# Reading a nanobody interface with ribosomal protein eS1

Our target was small ribosomal subunit protein eS1, from unclassified Theionarchaea.

Target sequence: MARQRKKDPWKSKQWYNIYAPSMFGKQHIGETPTDDPKKLIGRTIDVTGKDLSGDFKKSHIKMYFKINEVTGNEAHTEFVCHEVSRSYMRAQIRRRNTKVEAIADIATKDGKKARVTVAGLCYRTTTSKQEVALRKAISESIIQAASHLTLEQFVQELFLSKVASDAFRNAKSVYPLRRVEIVKAKVI

Starting nanobody, numbered sequentially along the chain: QVQLQESGGGLVQPGGSLRLSCAASGFTFLLFAMNWVRQAPEKGLEWVSAILSADGETYYKDSVKGRFTVSRDNAKNTLYLQMNSLKPEDAAQYYCAKGGRSEEEWKKYRGQGTQVTVSS

Co-folded model of the target and the binder:
């Protein structure tokens, strides 16, 4: 009679807890059901910076983490992308301001690579020569900063706005900048 | 795993002062907003103060403004609450909490607490 447990068809779904990387203290970031935990590997979970850190001034940041390990009922992740919301970026651009975008392909001290998209927000319109000079100053600042940091340290400095702050400081002598914003940073 | 340990509580007379500390480990302290919450007997958790991760901006419950000061030392992974001009209504078990915007969230990541008693 016990062997006729007809409720043992194949697999039933179980709930798995999803955790942020150790750089964010293995913060619980979600739950998902599955009948096969191997299906979780490679899935990407997004979480706002506010929900991750409790800092409401980080609600414009979205963090993307990819599940790379499942142990028991726990799914662990690694960092994939840091991104600023489109609505936030739109709100930062005022009339008569110019947005100059730069791409920095960085390599961290621990050999990790990422593509960083950065916006320089200028008070006034810029010439082509000014834009080139701004892009160069911004990208070089970010590349140099990343070369002295591990990926974990670099992501933490992104989240704390230190990378943007330093790039602003380094580039404002080229042309009057209102601010620098890290629009996106994605691991290659 | 997140570990938070409060200390510095004790018995003080009305008008007295205490300085609470919260030692944090198991997470990158500087990335998180931190809170002080308190619980008097037979009451729910009451939010007291917060300090943000980014700029260190501080927030206080109205009844403690001007008397309490929250601060953090990110190099030592420590949160502080300086409590001056203590009143009997401040007597409670005090907890530090990692992040959170609600009682449910504070309960997930808090320490064991430290008792503050105010009596003449």
């Amino acid at each position: 009679m016990a062997r006729q447990r007809k409720k043992d068809p194949w697999k039933s779904k179980q709930w798995y807890n999803i955790y942020a990387p150790s750089m964010f203290g293995k913060q619980h970031i979600g739950e998902t059901p599955t009948d096969d935990p191997k299906k979780l590997i490679g899935r990407t979970i997004d979480v706002t910076g506010k929900d991750l850190s409790g800092d409401f001034k980080k609600s414009h940041i979205k963090m993307y983490f990819k599940i790379n390990e499942v142990t028991g009922n726990e799914a662990h992740t690694e960092f994939v992308c840091h991104e600023v919301s489109r609505s936030y970026m739109r709100a930062q651009i005022r009339r008569r301001n110019t947005k100059v975008e730069a791409i920095a392909d960085i390599a961290t001290k621990d050999g990790k690579k990422a593509r960083v998209t950065v916006a320089g927000l200028c008070y006034r319109t810029t010439t082509s020569k000014q834009e080139v000079a701004l892009r160069k100053a911004i990208s070089e600042s970010i590349i140099q900063a990343a070369s002295h940091l591990t990926l974990e340290q670099f992501v933490q400095e992104l989240f704390l706005s230190k990378v943007a702050s330093d790039a602003f400081r380094n580039a404002k002598s080229v042309y009057p900048l209102r601010r620098v914003e890290i629009v996106k940073a994605k691991v290659i | 795993q997140v570990q938070l340990q409060e200390s510095g509580g004790g018995l003080v007379q009305p008008g007295g002062s205490l300085r609470l500390s919260c030692a944090a480990s198991g997470f990158t302290f500087l990335l998180f907003a931190m809170n002080w919450v308190r619980q008097a007997p037979e009451k729910g958790l009451e939010w007291v103060s917060a300090i943000l991760s980014a700029d260190g901006e501080t927030y206080y419950k109205d009844s403690v403004k001007g008397r309490f000061t929250v601060s953090r030392d990110n190099a030592k992974n420590t949160l502080y609450l300086q409590m001056n001009s203590l009143k009997p209504e401040d007597a409670a078990q005090y907890y530090c909490a990692k992040g959170g915007r609600s009682e449910e969230e504070w309960k997930k990541y808090r320490g064991q607490g430290t008792q503050v008693t105010v009596s003449s």

Every verdict on binding came from a predicted interface, so structures and outcomes alike were computed rather than measured.

## The target loops around F24 and S53

Let's talk first about T28->P, in the binder's CDR1. It greatly helped predicted binding. The threonine had only grazed target M23 and Q156, whereas proline settled against target F24 and G25, and binder F32 gained contact with target Q27. The compact, rigid ring probably suited the shape of this loop. This variant became the parent, the design on which further substitutions were made.

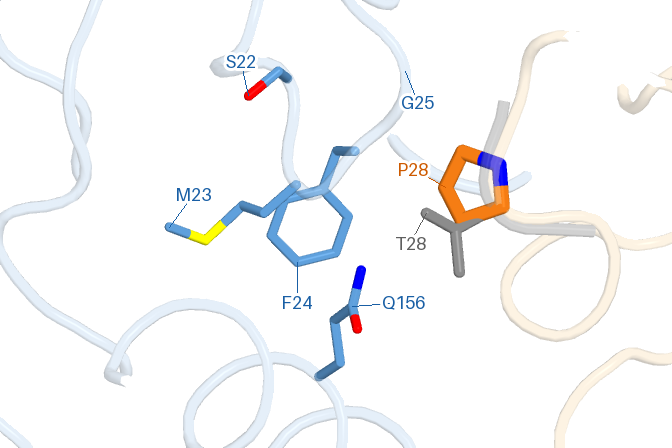
T28->P near target F24 and G25, with the old side chain gray, the new one orange and target residues blue. Each close-up shows one of several predicted models, with close polar atoms joined by dashes; the discussion ignores those that don't recur across predictions.

Introducing P28->L together with L52->D, in CDR2, sharply lowered predicted affinity. In the parent, binder L52 had rested against target D55, F56 and K57. The variant could not be placed reliably, so there were no new contacts to read, and neither substitution could be blamed alone.

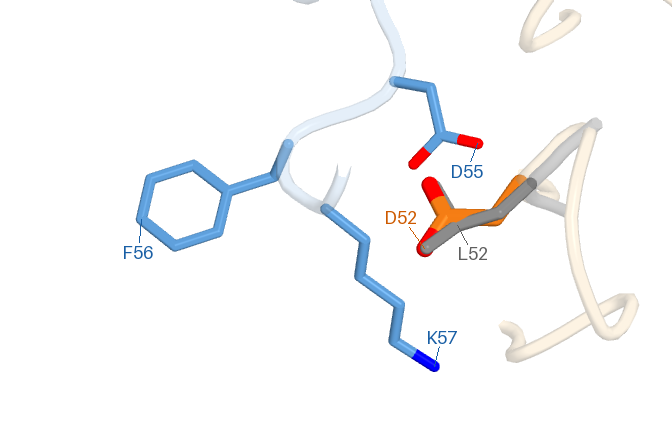
L52->D beside target D55, F56 and K57.

Set against the parent, L31->R was predicted to bind far more weakly. The leucine had occupied a largely nonpolar patch formed by target F24, Q156 and L160. No dependable binding arrangement emerged with arginine, perhaps because burying a charge there was costly.

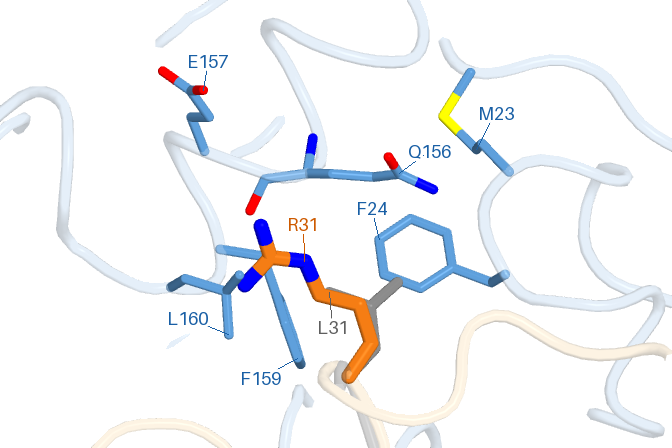
L31->R laid onto the parent's pose, near target F24, Q156 and L160.

A note on F32->Y: it left predicted affinity about where it was. Both rings lay against target Q27 and S53, but tyrosine exchanged packing against target F24 for a hydrogen bond to that residue's backbone. It looked like an even trade, and the parent kept phenylalanine.

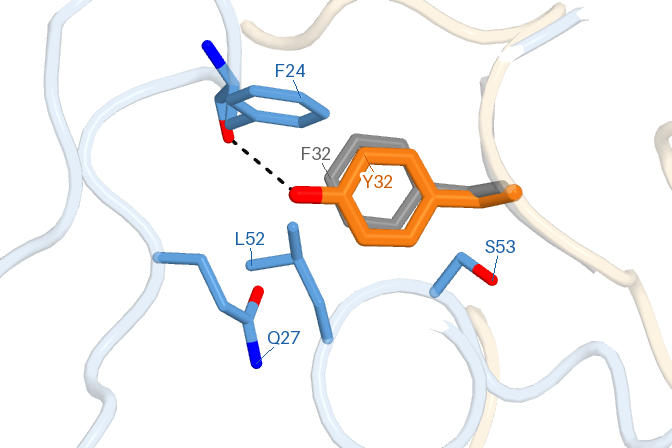
F32->Y among target F24, Q27 and S53.

The next substitution, A33->V, was classed as reducing predicted affinity. Valine preserved the main-chain hydrogen bond with target S53 and the contacts with target G54 and D55. However, binder A54 lost its backbone hydrogen bond to target D55, and binder D55 lost its salt bridge to target K57. The extra bulk may have nudged CDR2 aside.

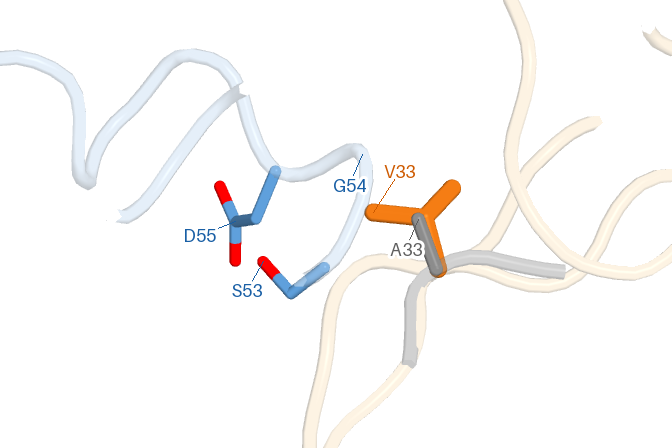
A33->V against target S53, G54 and D55.

Let's turn to P28->F, which badly hurt predicted binding. Phenylalanine met target M23 and Q156 instead of F24 and G25, and binder F32 lost contact with target Q27. A larger hydrophobic surface apparently could not replace the fit of proline.

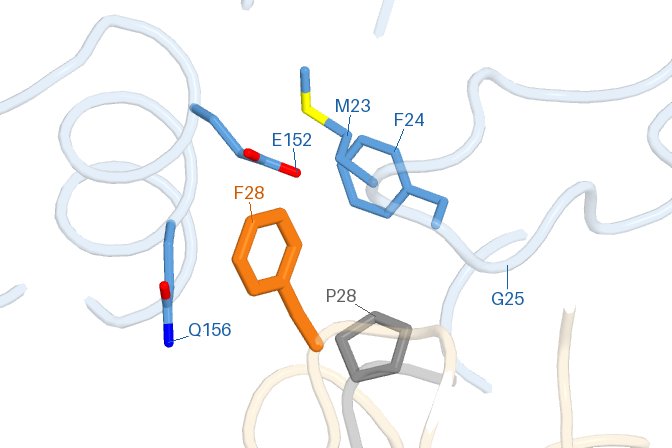
P28->F with target M23, F24, G25 and Q156.

## Around target D55 and L160

Introducing A54->I into the binder lowered its predicted affinity. Alanine had offered a backbone hydrogen bond to target D55; isoleucine gave that up and leaned on target K58. A side chain branching so close to the backbone may have been awkward in this part of CDR2.

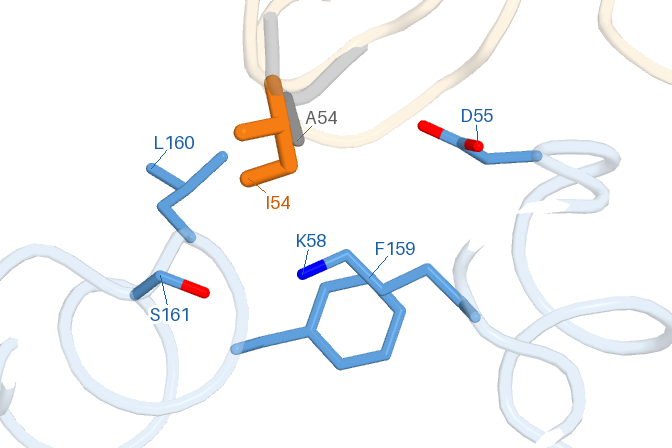
A54->I near target D55 and K58.

Compared with the parent, a variant combining L30->R and E57->D came out ahead in predicted binding. Arginine kept the leucine's contact with target L160 and added a salt bridge to target E157, while the shorter acid at binder position 57 still paired with target K57. The added bridge was a plausible reason, although the trial did not separate the substitutions. Both were carried forward.

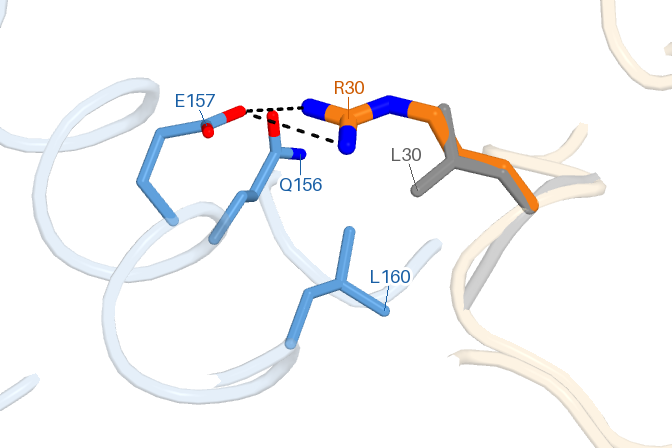
L30->R beside target E157 and L160.

A word on L31->T with L52->R: together they weakened predicted affinity. Threonine still touched target Q156 and L160 but no longer reached F24. Arginine formed a salt bridge with target D55, yet gave up target F56 and brought its positive charge near target K57, which lost its bridge to binder D55. Either substitution could have accounted for the decline.

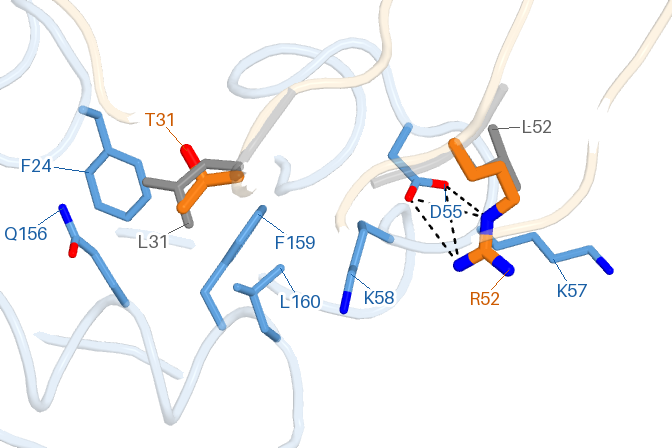
L31->T and L52->R with target F24, D55, K57 and L160.

In CDR3, G99->T was classed as roughly neutral for predicted affinity. Glycine had only skimmed target S53 and G54, and threonine added just a glancing approach to target Q27. There seemed to be room for a small side chain but little for it to grip, and the parent stayed unchanged.

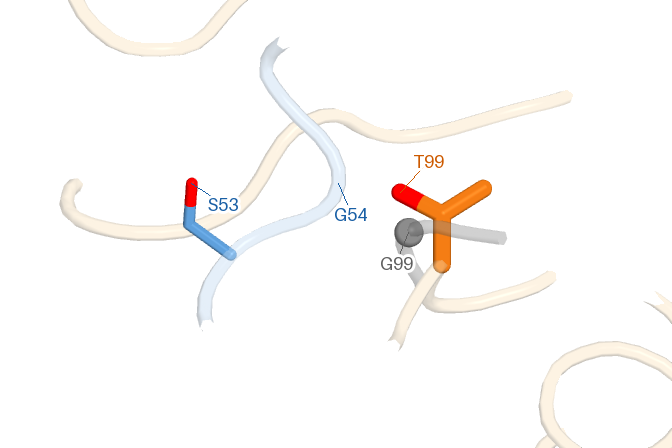
G99->T near target S53 and G54.

Now let's consider L52->V. It hurt predicted binding. Valine remained against target D55 and F56 but fell short of K57, which leucine had reached. Both side chains were hydrophobic, so length and shape probably made the difference.

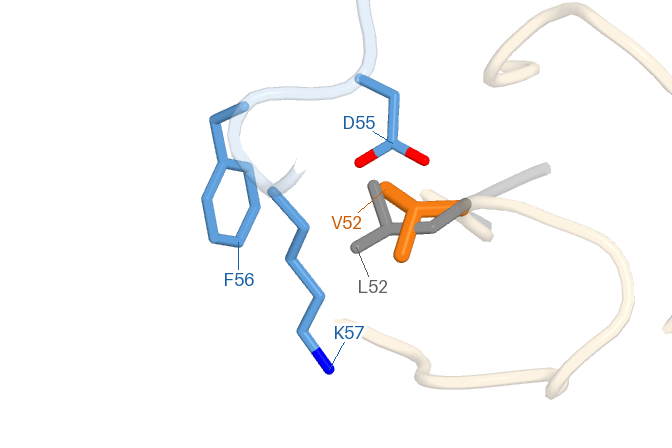
L52->V facing target D55, F56 and K57.

Putting R30->Y and L52->D into the parent lowered predicted affinity. Tyrosine stayed on target L160 but swapped the salt bridge with target E157 for a hydrogen bond to target Q156. Aspartate lost the leucine's contacts with target F56 and K57 and set a negative charge beside target D55. Both changes looked unfavorable, though their shares of the loss were unknown.

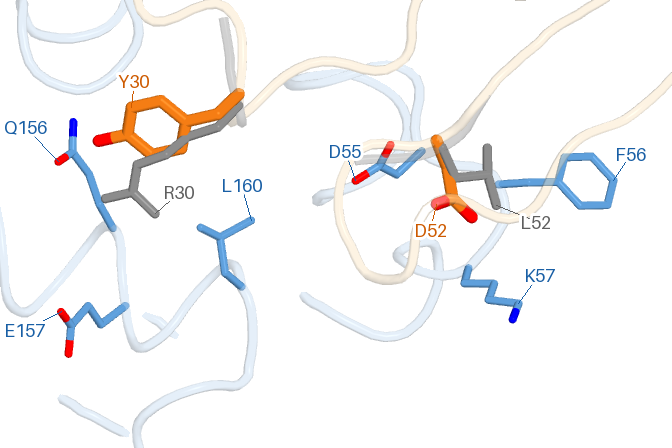
R30->Y and L52->D with target D55, F56, Q156 and E157.

## CDR1 beside target F24 and Q27

When P28->L alone was set against the parent, its predicted binding was far inferior. Leucine left target F24 and G25 for M23, E152 and Q156, and binder F32 again lost target Q27. Binder Y109 picked up contact with target Q27 and a hydrogen bond to the backbone of target H28, evidently without making up the loss. As with phenylalanine, the result suggested that proline helped seat the surrounding loop.

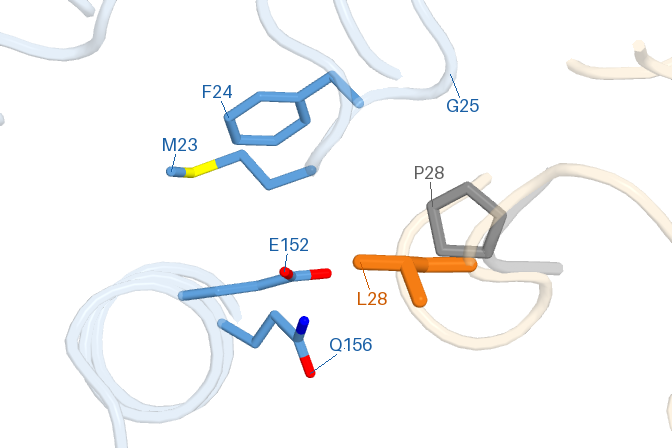
P28->L among target M23, F24, G25, E152 and Q156.

A note on F32->L: it greatly weakened predicted affinity. Of the ring's contacts with target F24, Q27 and S53, leucine retained only S53, and binder K98 lost its hydrogen bond to target Q27. Since tyrosine had been tolerated, the position appeared to need the breadth of an aromatic ring.

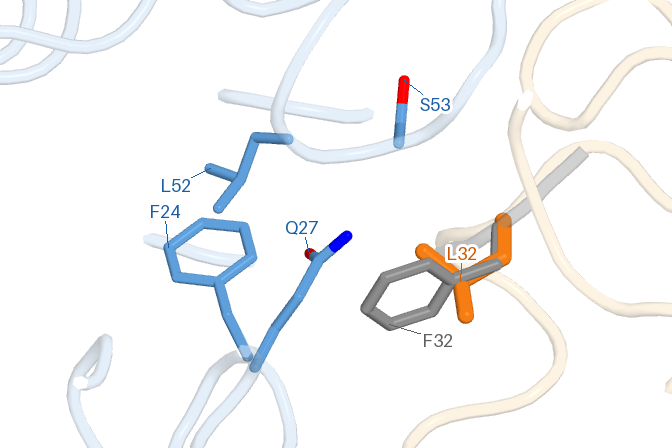
F32->L with target F24, Q27 and S53.

## The CDR2 tip and CDR3

The binder substitution A54->Y was classed as enhancing predicted affinity. In this parent, alanine made only faint contact with target D55, K58 and L160. Tyrosine lay against target L160 and K162 and hydrogen-bonded to the lysine. Binder S53 also gained packing against target D55, while binder D55 lost its salt bridge to target K57. Which of these shifts mattered was unclear, but the variant became the parent.

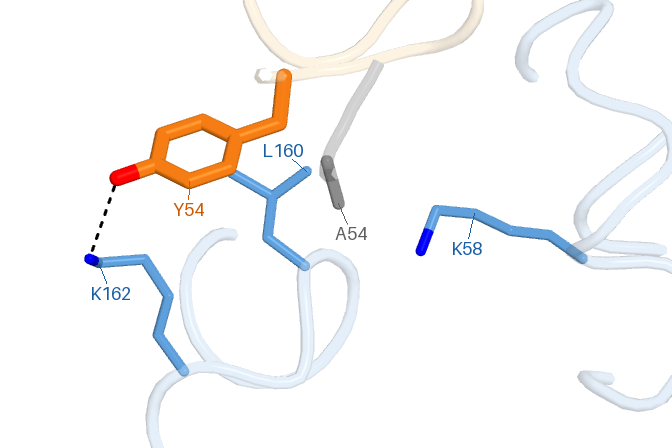
A54->Y near target K58, L160 and K162.

Let's look at Y54->G in the binder, which made little difference to predicted binding. Glycine gave up the contacts with target K162 and merely brushed target L160, while binder Y59 gained a hydrogen bond to target K57. That bond or a more flexible backbone may have compensated, but the tyrosine's contacts alone did not explain the preferences at this position. The parent kept tyrosine.

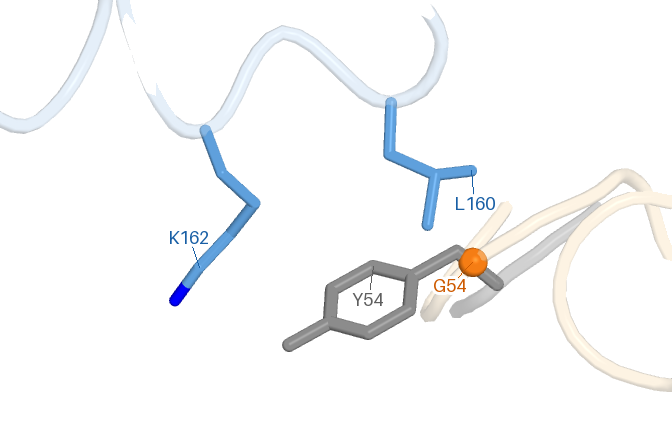
Y54->G beside target L160 and K162.

Introducing S102->D into CDR3 kept predicted affinity about the same. Neither serine nor aspartate made lasting contact with the target, which probably explained the indifference. Elsewhere, binder R30 came near the similarly charged target K162 with no evident cost. The substitution was not carried forward.

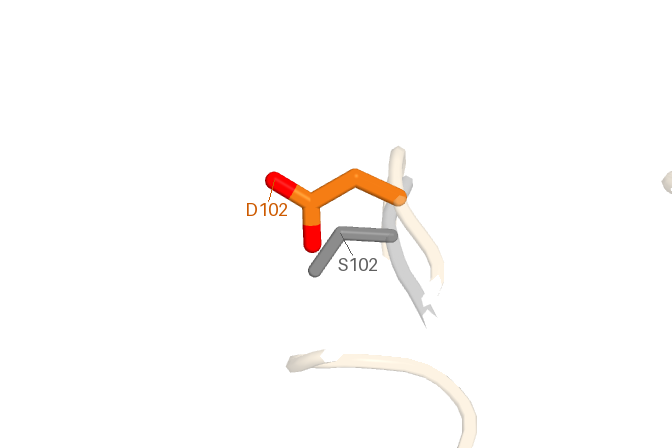
S102->D, with no target residue close enough to be drawn.

## The interface as a whole

The best design overall carried T28->P, L30->R, A54->Y and E57->D. It was predicted to bind far better than the starting nanobody, and its interface was modelled with confidence.

Final sequence: QVQLQESGGGLVQPGGSLRLSCAASGFPFRLFAMNWVRQAPEKGLEWVSAILSYDGDTYYKDSVKGRFTVSRDNAKNTLYLQMNSLKPEDAAQYYCAKGGRSEEEWKKYRGQGTQVTVSS

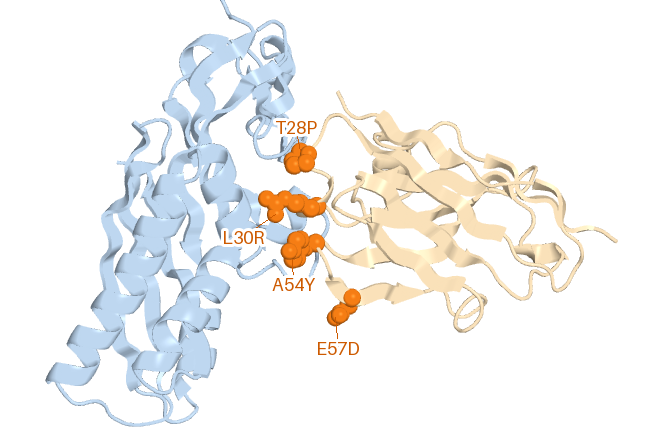
The whole final complex, with the target pale blue, the binder pale orange and the side chains that differ from the start as orange spheres.

So what did this target want from a binder? In CDR1, the predictions favored proline at 28 against target F24 and G25, leucine at 31 between target F24 and L160, and an aromatic ring at 32. They preferred a small alanine at 33, where the backbone paired with target S53. Arginine at 30, facing target E157, also appeared favorable, although that position was never changed alone.

In CDR2, they favored leucine at 52, spanning target D55 to K57, and either tyrosine or glycine at 54. The best design also kept binder S53 bonded to target D55, an acid at binder position 57 paired with target K57, binder Y59 against target F56, and binder K98 bonded to target Q27, though none was tested separately. Binder positions 99 and 102 tolerated the substitutions tried.

The predictions argued against large side chains at binder position 28, arginine at 31, loss of the ring at 32, valine at 33 or 52, and isoleucine at 54. Charge of either sign at 52 also looked unpromising, with the caution that it only ever arrived alongside another substitution.